The target was a DUF1971 domain-containing protein from Sneathiella, possibly just one domain of the full protein. The binding site spanned two strands, a short helix and the nearby loops.

Target sequence: MADPFQNLTKYSETPVFTEKSVPKSLQAAHSTKPGVWGKLCVLTGGLEFVLEAPVPVATFIQSGNHAVIEPTVRHHVQVTQPVTFKVEFYRG

The starting design was an 85-residue helical minibinder: NNHRFNERALERFMSQMRGVLELLGPEDPDEVLRRIRRIMRRARSAEEAFRVMRREGPEFREVVEVMERVPEFRRLMREIFGEEQ

Structure prediction before any mutation:
């Protein structure tokens, strides 16, 4: 079982963001605090989720799918088309 | 004393703002939430609340931007202060 959220507890979530409301800090080098996992859930459309180090890896996340934000891992999103998404936060 | 102040809308707002603060990552998110609640309860209108938050310090700049850009937050702000469209 490779689901990193299976043994974690959801404790918070953002409102739904669109291409017009995505926070600027999420569009530049971003990370969560130790112990904080994020589940970036794309509801409609899509966006690119970019892991920054050590070699940048970009994945396009479409509706119905999510990106995993591992604690302290630097990332950002790139939004080039209409999208709605939210971020759910989990911890142990 | 504000008869139009909607406590249930405030609590919905604060819940969603907690998620935003997890995303923005201030050093002390609980303190930021306490300051936001204090501002909301002291303000006479949604517009005054935004004005006060803009002056609160650099950590509030992106908070205000999110509040202004997210339609749900704009709606909740109007609900909190009992303001007609």
């Amino acid at each position: 079982m490779a689901d990193p959220f299976q043994n974690l507890t959801k404790y918070s979530e953002t409102p739904v963001f669109t291409e017009k409301s995505v926070p600027k800090s999420l569009q530049a080098a971003h990370s969560t605090k130790p112990g904080v996992w994020g589940k970036l859930c794309v509801l409609t459309g899509g966006l690119e989720f970019v892991l920054e180090a050590p070699v940048p890896v970009a994945t396009f996340i479409q509706s119905g799918n999510h990106a995993v934000i591992e604690p302290t891992v630097r990332h950002h999103v790139q939004v080039t088309q209409p999208v709605t998404f939210k971020v759910e936060f989990y911890r142990g | 004393n504000n008869h139009r102040f909607n406590e249930r809308a405030l609590e919905r707002f604060m819940s969603q703002m907690r998620g935003v603060l997890e995303l923005l990552g201030p050093e002390d998110p609980d303190e930021v939430l306490r300051r936001i609640r204090r501002i909301m309860r002291r303000a006479r209108s949604a517009e005054e609340a935004f004005r006060v938050m803009r002056r609160e310090g650099p950590e509030f700049r992106e908070v205000v931007e999110v509040m202004e850009r997210v339609p749900e937050f704009r709606r909740l702000m109007r609900e909190i202060f009992g303001e007609e469209q």

Its helix 1 lay along the target's Tyr11 to Phe17 stretch and reached Leu26, His30 and Phe89, while helix 4 faced the target's Ser21 to Ser25. Every structure here, and every gain, loss or tie, was a computational estimate, with nothing measured. Each step mutated the binder and was compared with the best design so far, the incumbent.

Step 1 was Glu22Phe, predicted to be a stronger binder than the starting design. The glutamate, in helix 1, had hydrogen-bonded to the target's Tyr11 and rested against Tyr11 and Phe89. Phenylalanine gave up the bond, stayed against both rings and also reached Ser12. An aromatic neighbourhood probably suited a ring better than a charged group. This variant became the incumbent.

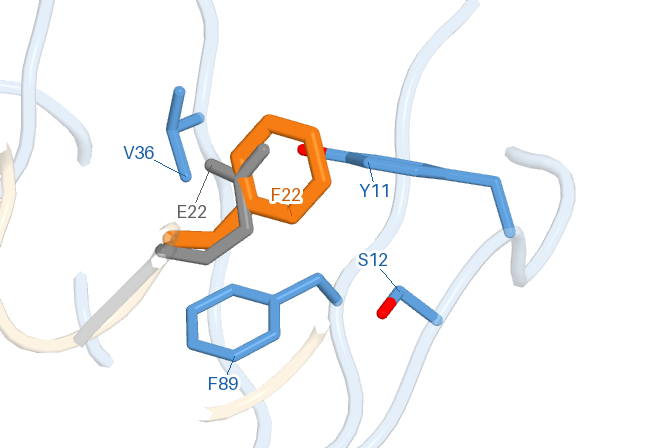
Glu22Phe beside the target's Tyr11, Ser12, Val36 and Phe89, with the old side chain gray, the new one orange and target residues blue. Dashes in these pictures mark polar contacts in a single prediction; a bond that most other predictions lack is treated as absent in the text.

In step 2, Leu23Lys, the modelled interaction lost a great deal of strength. This helix 1 leucine had nestled among the target's Thr14, Phe17, Leu26, His30, Val87 and Phe89, with a backbone hydrogen bond involving His30. Lysine made hydrogen bonds to His30 and His75 but let go of Thr14 and Phe17, and the binder's Phe22 came off Ser12 and Phe89. The new bonds probably could not pay for putting a charge in a largely hydrophobic pocket.

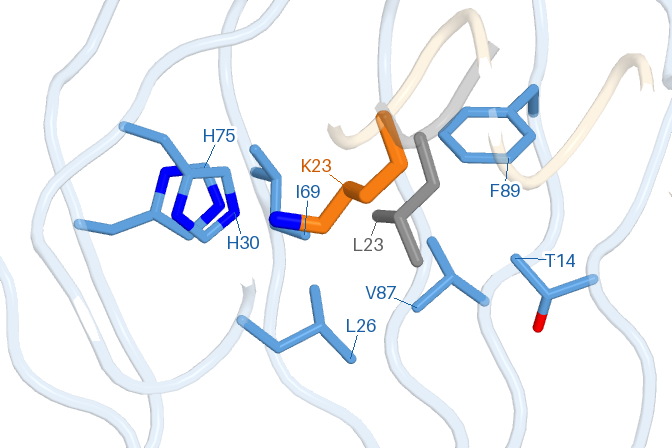
Leu23Lys among the target's Thr14, Leu26, His30, His75, Val87 and Phe89.

The computed verdict on step 3, Gly19Leu, was sharply reduced binding. The glycine, also in helix 1, had made a backbone hydrogen bond with the target's Ser12. Leucine replaced it with contacts to Ser12, Glu13 and Phe89, while the binder's Val20 lost Pro15 and its Phe22 lost Tyr11 and Ser12. The helix seemed to sit too close to the target here to accept a large side chain.

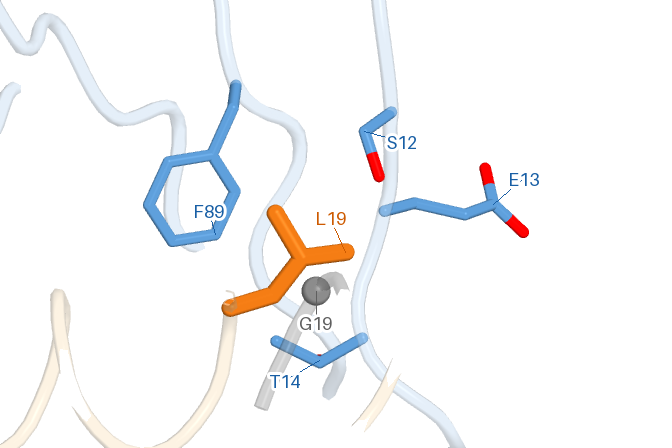
Gly19Leu next to the target's Ser12, Glu13, Thr14 and Phe89.

With Arg69Tyr in step 4, the binder was predicted to grip the target far worse. The helix 4 arginine had leaned on the target's Ser21, close to the like charge of Lys24. Tyrosine kept the Ser21 contact and removed that repulsion, and the binder's Glu27 gained a salt bridge to Lys33. However, its Leu23 lost Phe17 and the His30 bond, and its Glu62 lost a bond to the Lys24 backbone. The stiff ring may have fitted this edge poorly, though the local contacts did not show why.

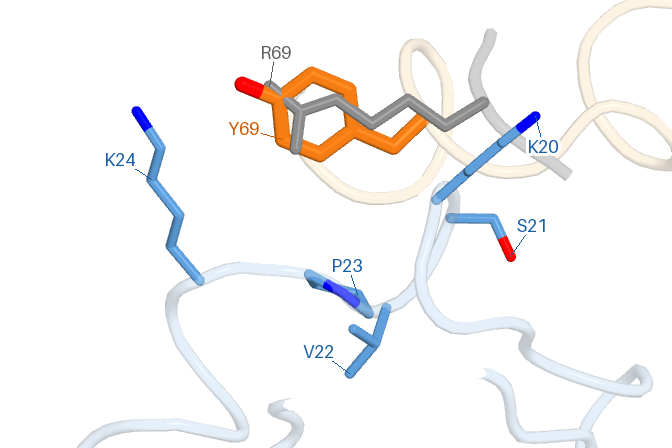
Arg69Tyr alongside the target's Lys20 to Lys24 segment.

Step 5, Leu24Glu, was expected to bind much more loosely. The helix 1 leucine had only grazed the target's Pro23 and Ser25, whereas glutamate hydrogen-bonded to Ser25. Helix 4 picked up bonds to the target's backbone too, but the binder's Val20, Phe22 and Leu23 lost Pro15, Ser12 and Phe17, respectively. A charge here may have unsettled helix 1, trading hydrophobic fit for less useful polar contacts.

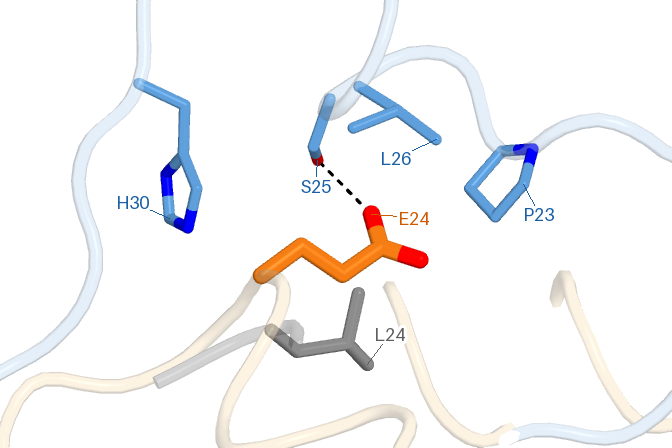
Leu24Glu near the target's Pro23, Ser25, Leu26 and His30.

Step 6 was Arg69Gln, predicted to be about as effective a binder as the incumbent. Glutamine kept the contact with the target's Ser21 and removed the like charge near Lys24, and the salt bridge from the binder's Glu27 to Lys33 appeared again. This time no other contacts were lost. The position apparently needed no positive charge and accepted a flexible polar side chain more readily than a ring. The Glu22Phe design stayed on as the incumbent.

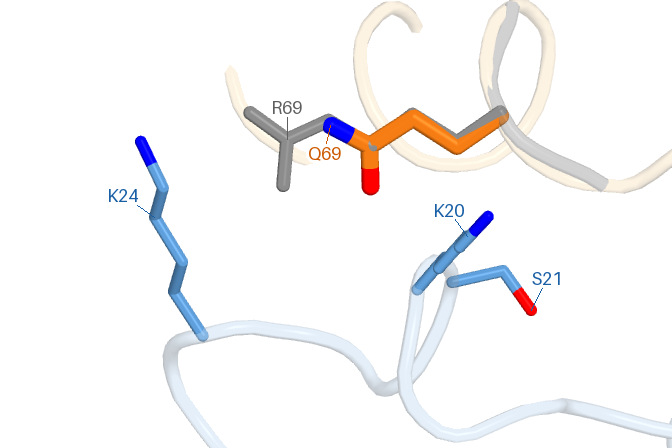
Arg69Gln by the target's Lys20, Ser21 and Lys24.

In step 7, Leu23Ser, the computed interaction was far weaker. Of the target residues that had surrounded the leucine, serine reached only Leu26, and the His30 backbone bond went too. Serine is small and polar, so it presumably left the pocket mostly unfilled.

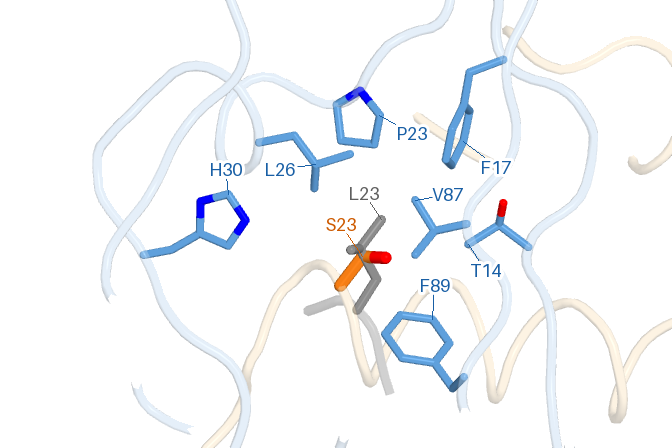
Leu23Ser with the target's Thr14, Phe17, Leu26, His30, Val87 and Phe89.

The predicted verdict on step 8, Glu62Leu/Glu65Val, was greatly reduced binding. On helix 4, Glu62 had hydrogen-bonded to the target's Ser25 side chain and to the backbone of Lys24 and Ser25, while Glu65 only brushed Lys24. The variant could not be placed reliably on the target, so there were no new contacts to read. Hydrophobic side chains cannot make those bonds, which made losing Glu62 the likelier cause, but neither mutation was tried alone.

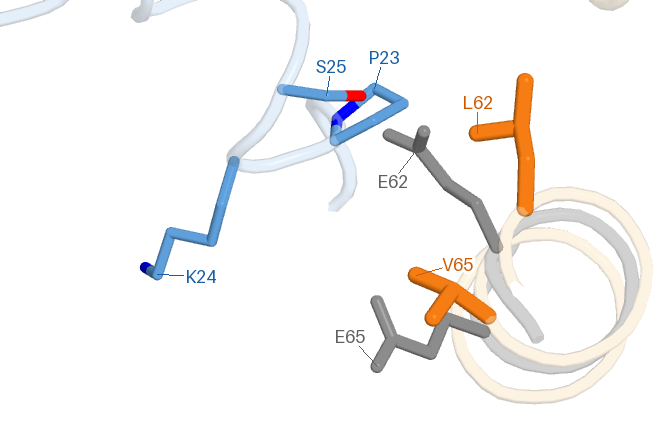
Glu62Leu/Glu65Val at the target's Pro23, Lys24 and Ser25.

With Leu23Phe in step 9, the modelled grip was much worse. The ring kept the target's Leu26, His30, Val87 and Phe89 and reached Ile69 and His75, but lost Thr14, Phe17 and the His30 backbone bond. The binder's Glu62 also lost its hydrogen bonds to Lys24 and Ser25. Being hydrophobic was apparently not enough, and the larger, flatter side chain may have shifted the whole binder.

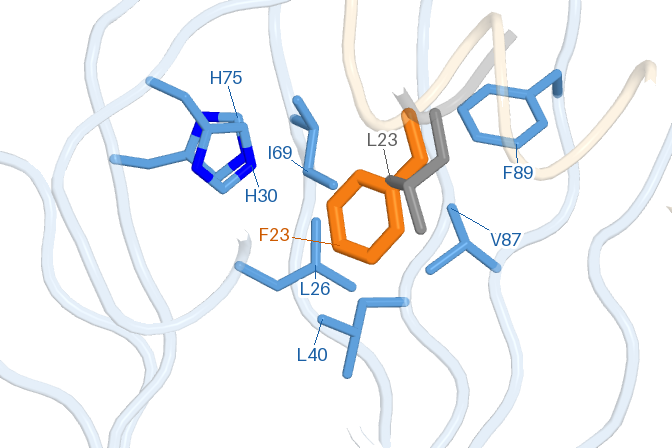
Leu23Phe among the target's Leu26, His30, Ile69, His75, Val87 and Phe89.

Step 10, Val66Ile/Arg69Tyr, was predicted to bind more loosely than the incumbent. On helix 4, isoleucine sat against the target's Pro23 as valine had, and tyrosine again touched Ser21 without the like charge near Lys24. The drop was smaller than for Arg69Tyr alone, so the isoleucine may have softened it, but the contacts explained neither the loss nor that difference.

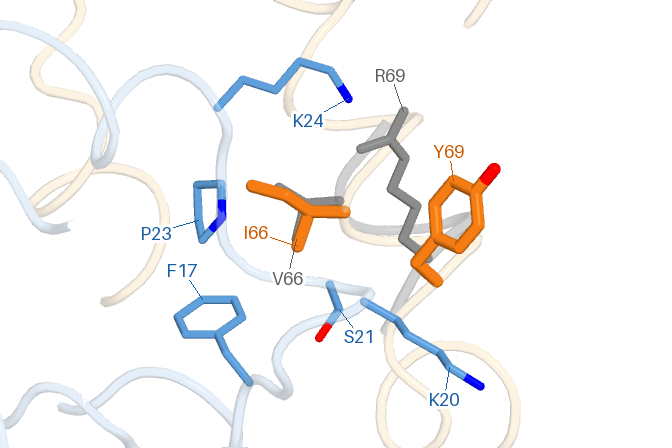
Val66Ile/Arg69Tyr facing the target's Phe17, Ser21, Pro23 and Lys24.

Step 11 was Gly25Trp/Val66Lys, computed to be a far weaker binder. Gly25, in the loop after helix 1, had been in marginal contact with the target's Lys33, and Val66 had covered Pro23. No trustworthy bound arrangement emerged for the variant. Tryptophan could have strained the loop, or lysine could have spoiled a nonpolar contact close to the target's Lys24. The two effects could not be separated.

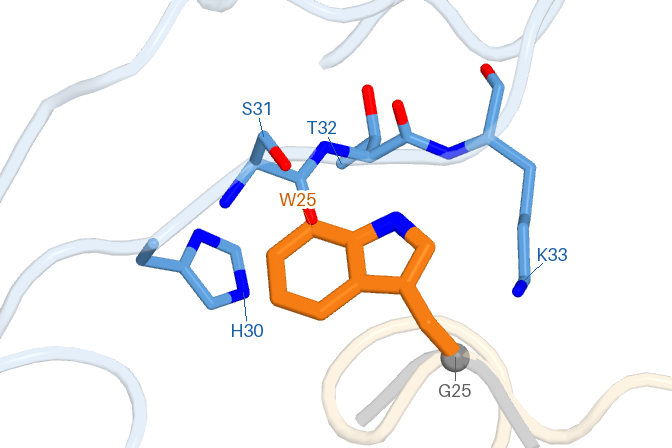
Gly25Trp, with the variant overlaid on the incumbent's pose, near the target's His30 to Lys33.

In step 12, Gln16Glu, the predicted interaction lost much of its strength. Both side chains lay against the target's Pro15 from helix 1. The binder's Pro26 and Glu27 gained backbone bonds with Lys33, but its Leu23 lost the His30 bond and its Glu62 lost the Lys24 bond. Since the shape hardly changed, the likely problem was a negative charge against a proline ring and near the target's Glu13.

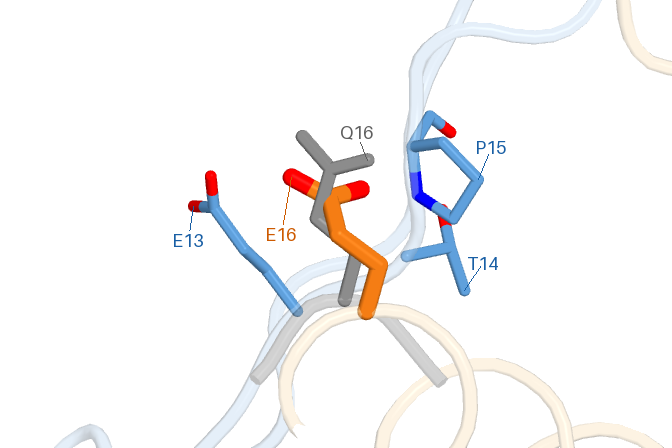
Gln16Glu beside the target's Glu13, Thr14 and Pro15.

The modelled verdict on step 13, Gly19Ser, was reduced binding. In place of glycine's backbone bond, serine hydrogen-bonded to the target's Ser12 and the Glu13 backbone, and touched Glu13, Thr14 and Phe89. Meanwhile the binder's Phe22 lost Ser12 and its Leu23 lost Thr14. Serine cost less than leucine had, consistent with a tight spot where even a small side chain displaced its neighbours.

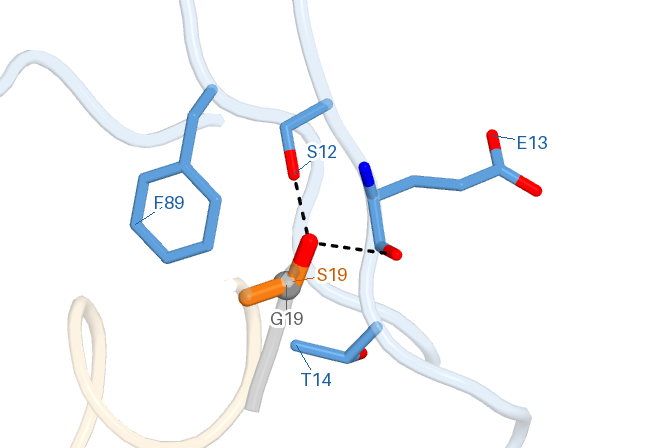
Gly19Ser next to the target's Ser12, Glu13, Thr14 and Phe89.

With Val70Tyr in step 14, the binder was expected to grip far worse. The valine, in the loop after helix 4, had sat against the target's Pro15 and Phe17. Tyrosine kept Pro15, contacted Val16 and hydrogen-bonded to its backbone, but lost Phe17, and the binder's Glu62 lost its Lys24 bond. The ring was probably too long for the niche that valine filled.

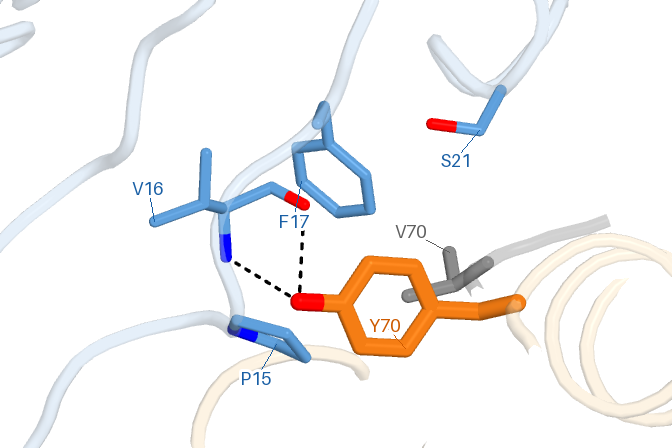
Val70Tyr by the target's Pro15, Val16, Phe17 and Ser21.

Step 15, Phe22His/Leu23Asp, was predicted to bind much more loosely. Histidine hydrogen-bonded to the target's Tyr11 but gave up phenylalanine's snug fit against Tyr11, Ser12 and Phe89. Aspartate kept only Leu26 and Phe89 of the leucine's pocket. The earlier results at position 23 suggested that aspartate could have been enough to cause the drop, leaving histidine's share unknown.

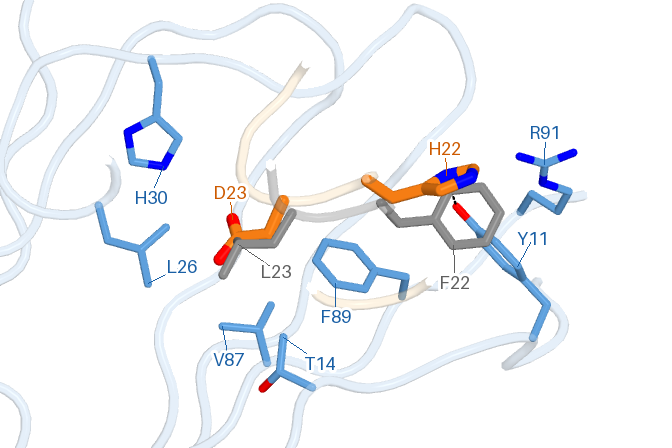
Phe22His/Leu23Asp with the target's Tyr11, Thr14, Leu26, His30, Val87 and Phe89.

Step 16 was Gln16Leu/Glu27Asp, predicted to be a stronger binder than the incumbent. Leucine lay against the target's Pro15 as glutamine had, plausibly a better match for that nonpolar ring. In the loop after helix 1, Glu27 had made no lasting target contact, whereas aspartate formed a salt bridge with Lys33. Neither mutation was tried alone, so the gain belonged to the pair, and both were kept.

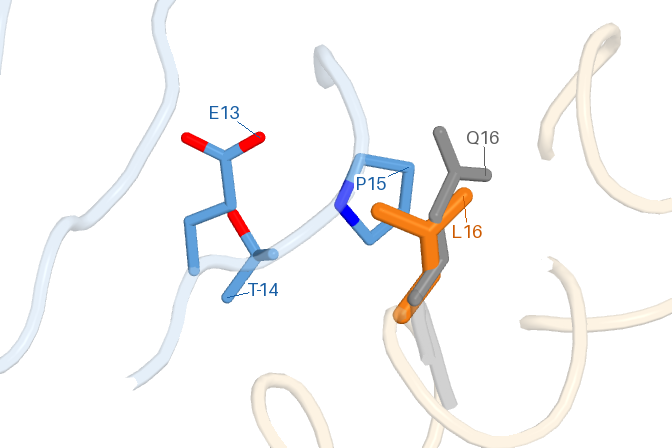
Gln16Leu beside the target's Glu13, Thr14 and Pro15.

The best design overall was therefore Gln16Leu/Glu22Phe/Glu27Asp, with a confidently modelled interface and better predicted binding than the start.

Its sequence was: NNHRFNERALERFMSLMRGVLFLLGPDDPDEVLRRIRRIMRRARSAEEAFRVMRREGPEFREVVEVMERVPEFRRLMREIFGEEQ

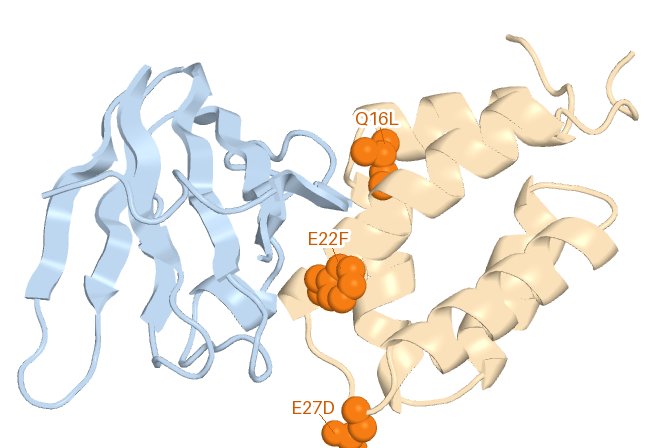
The final complex, with the target pale blue, the binder pale orange and the side chains that differ from the start as orange spheres.

For this target, the predictions favored a close-fitting hydrophobic face on helix 1. Binder position 23 wanted leucine in the pocket around the target's Phe17, Leu26, Val87 and Phe89, where charged, small polar and aromatic replacements all fared badly. Position 22 favored phenylalanine against Tyr11 and Phe89, and position 19 favored glycine against Ser12. The binder's Leu16, Val20, Val70 and Phe73 covered the target's Pro15, and its Val66 covered Pro23.

Around that core, the best model used the binder's Glu62 to hydrogen-bond to Lys24 and Ser25, its Asp27 to pair with Lys33, and its Arg69 to bond to the Lys20 backbone, although glutamine had done about as well at 69. The predictions argued against negative charge at binder positions 16 and 24, tyrosine at 69 or 70, and any new hydrogen bond that came at the expense of the hydrophobic fit.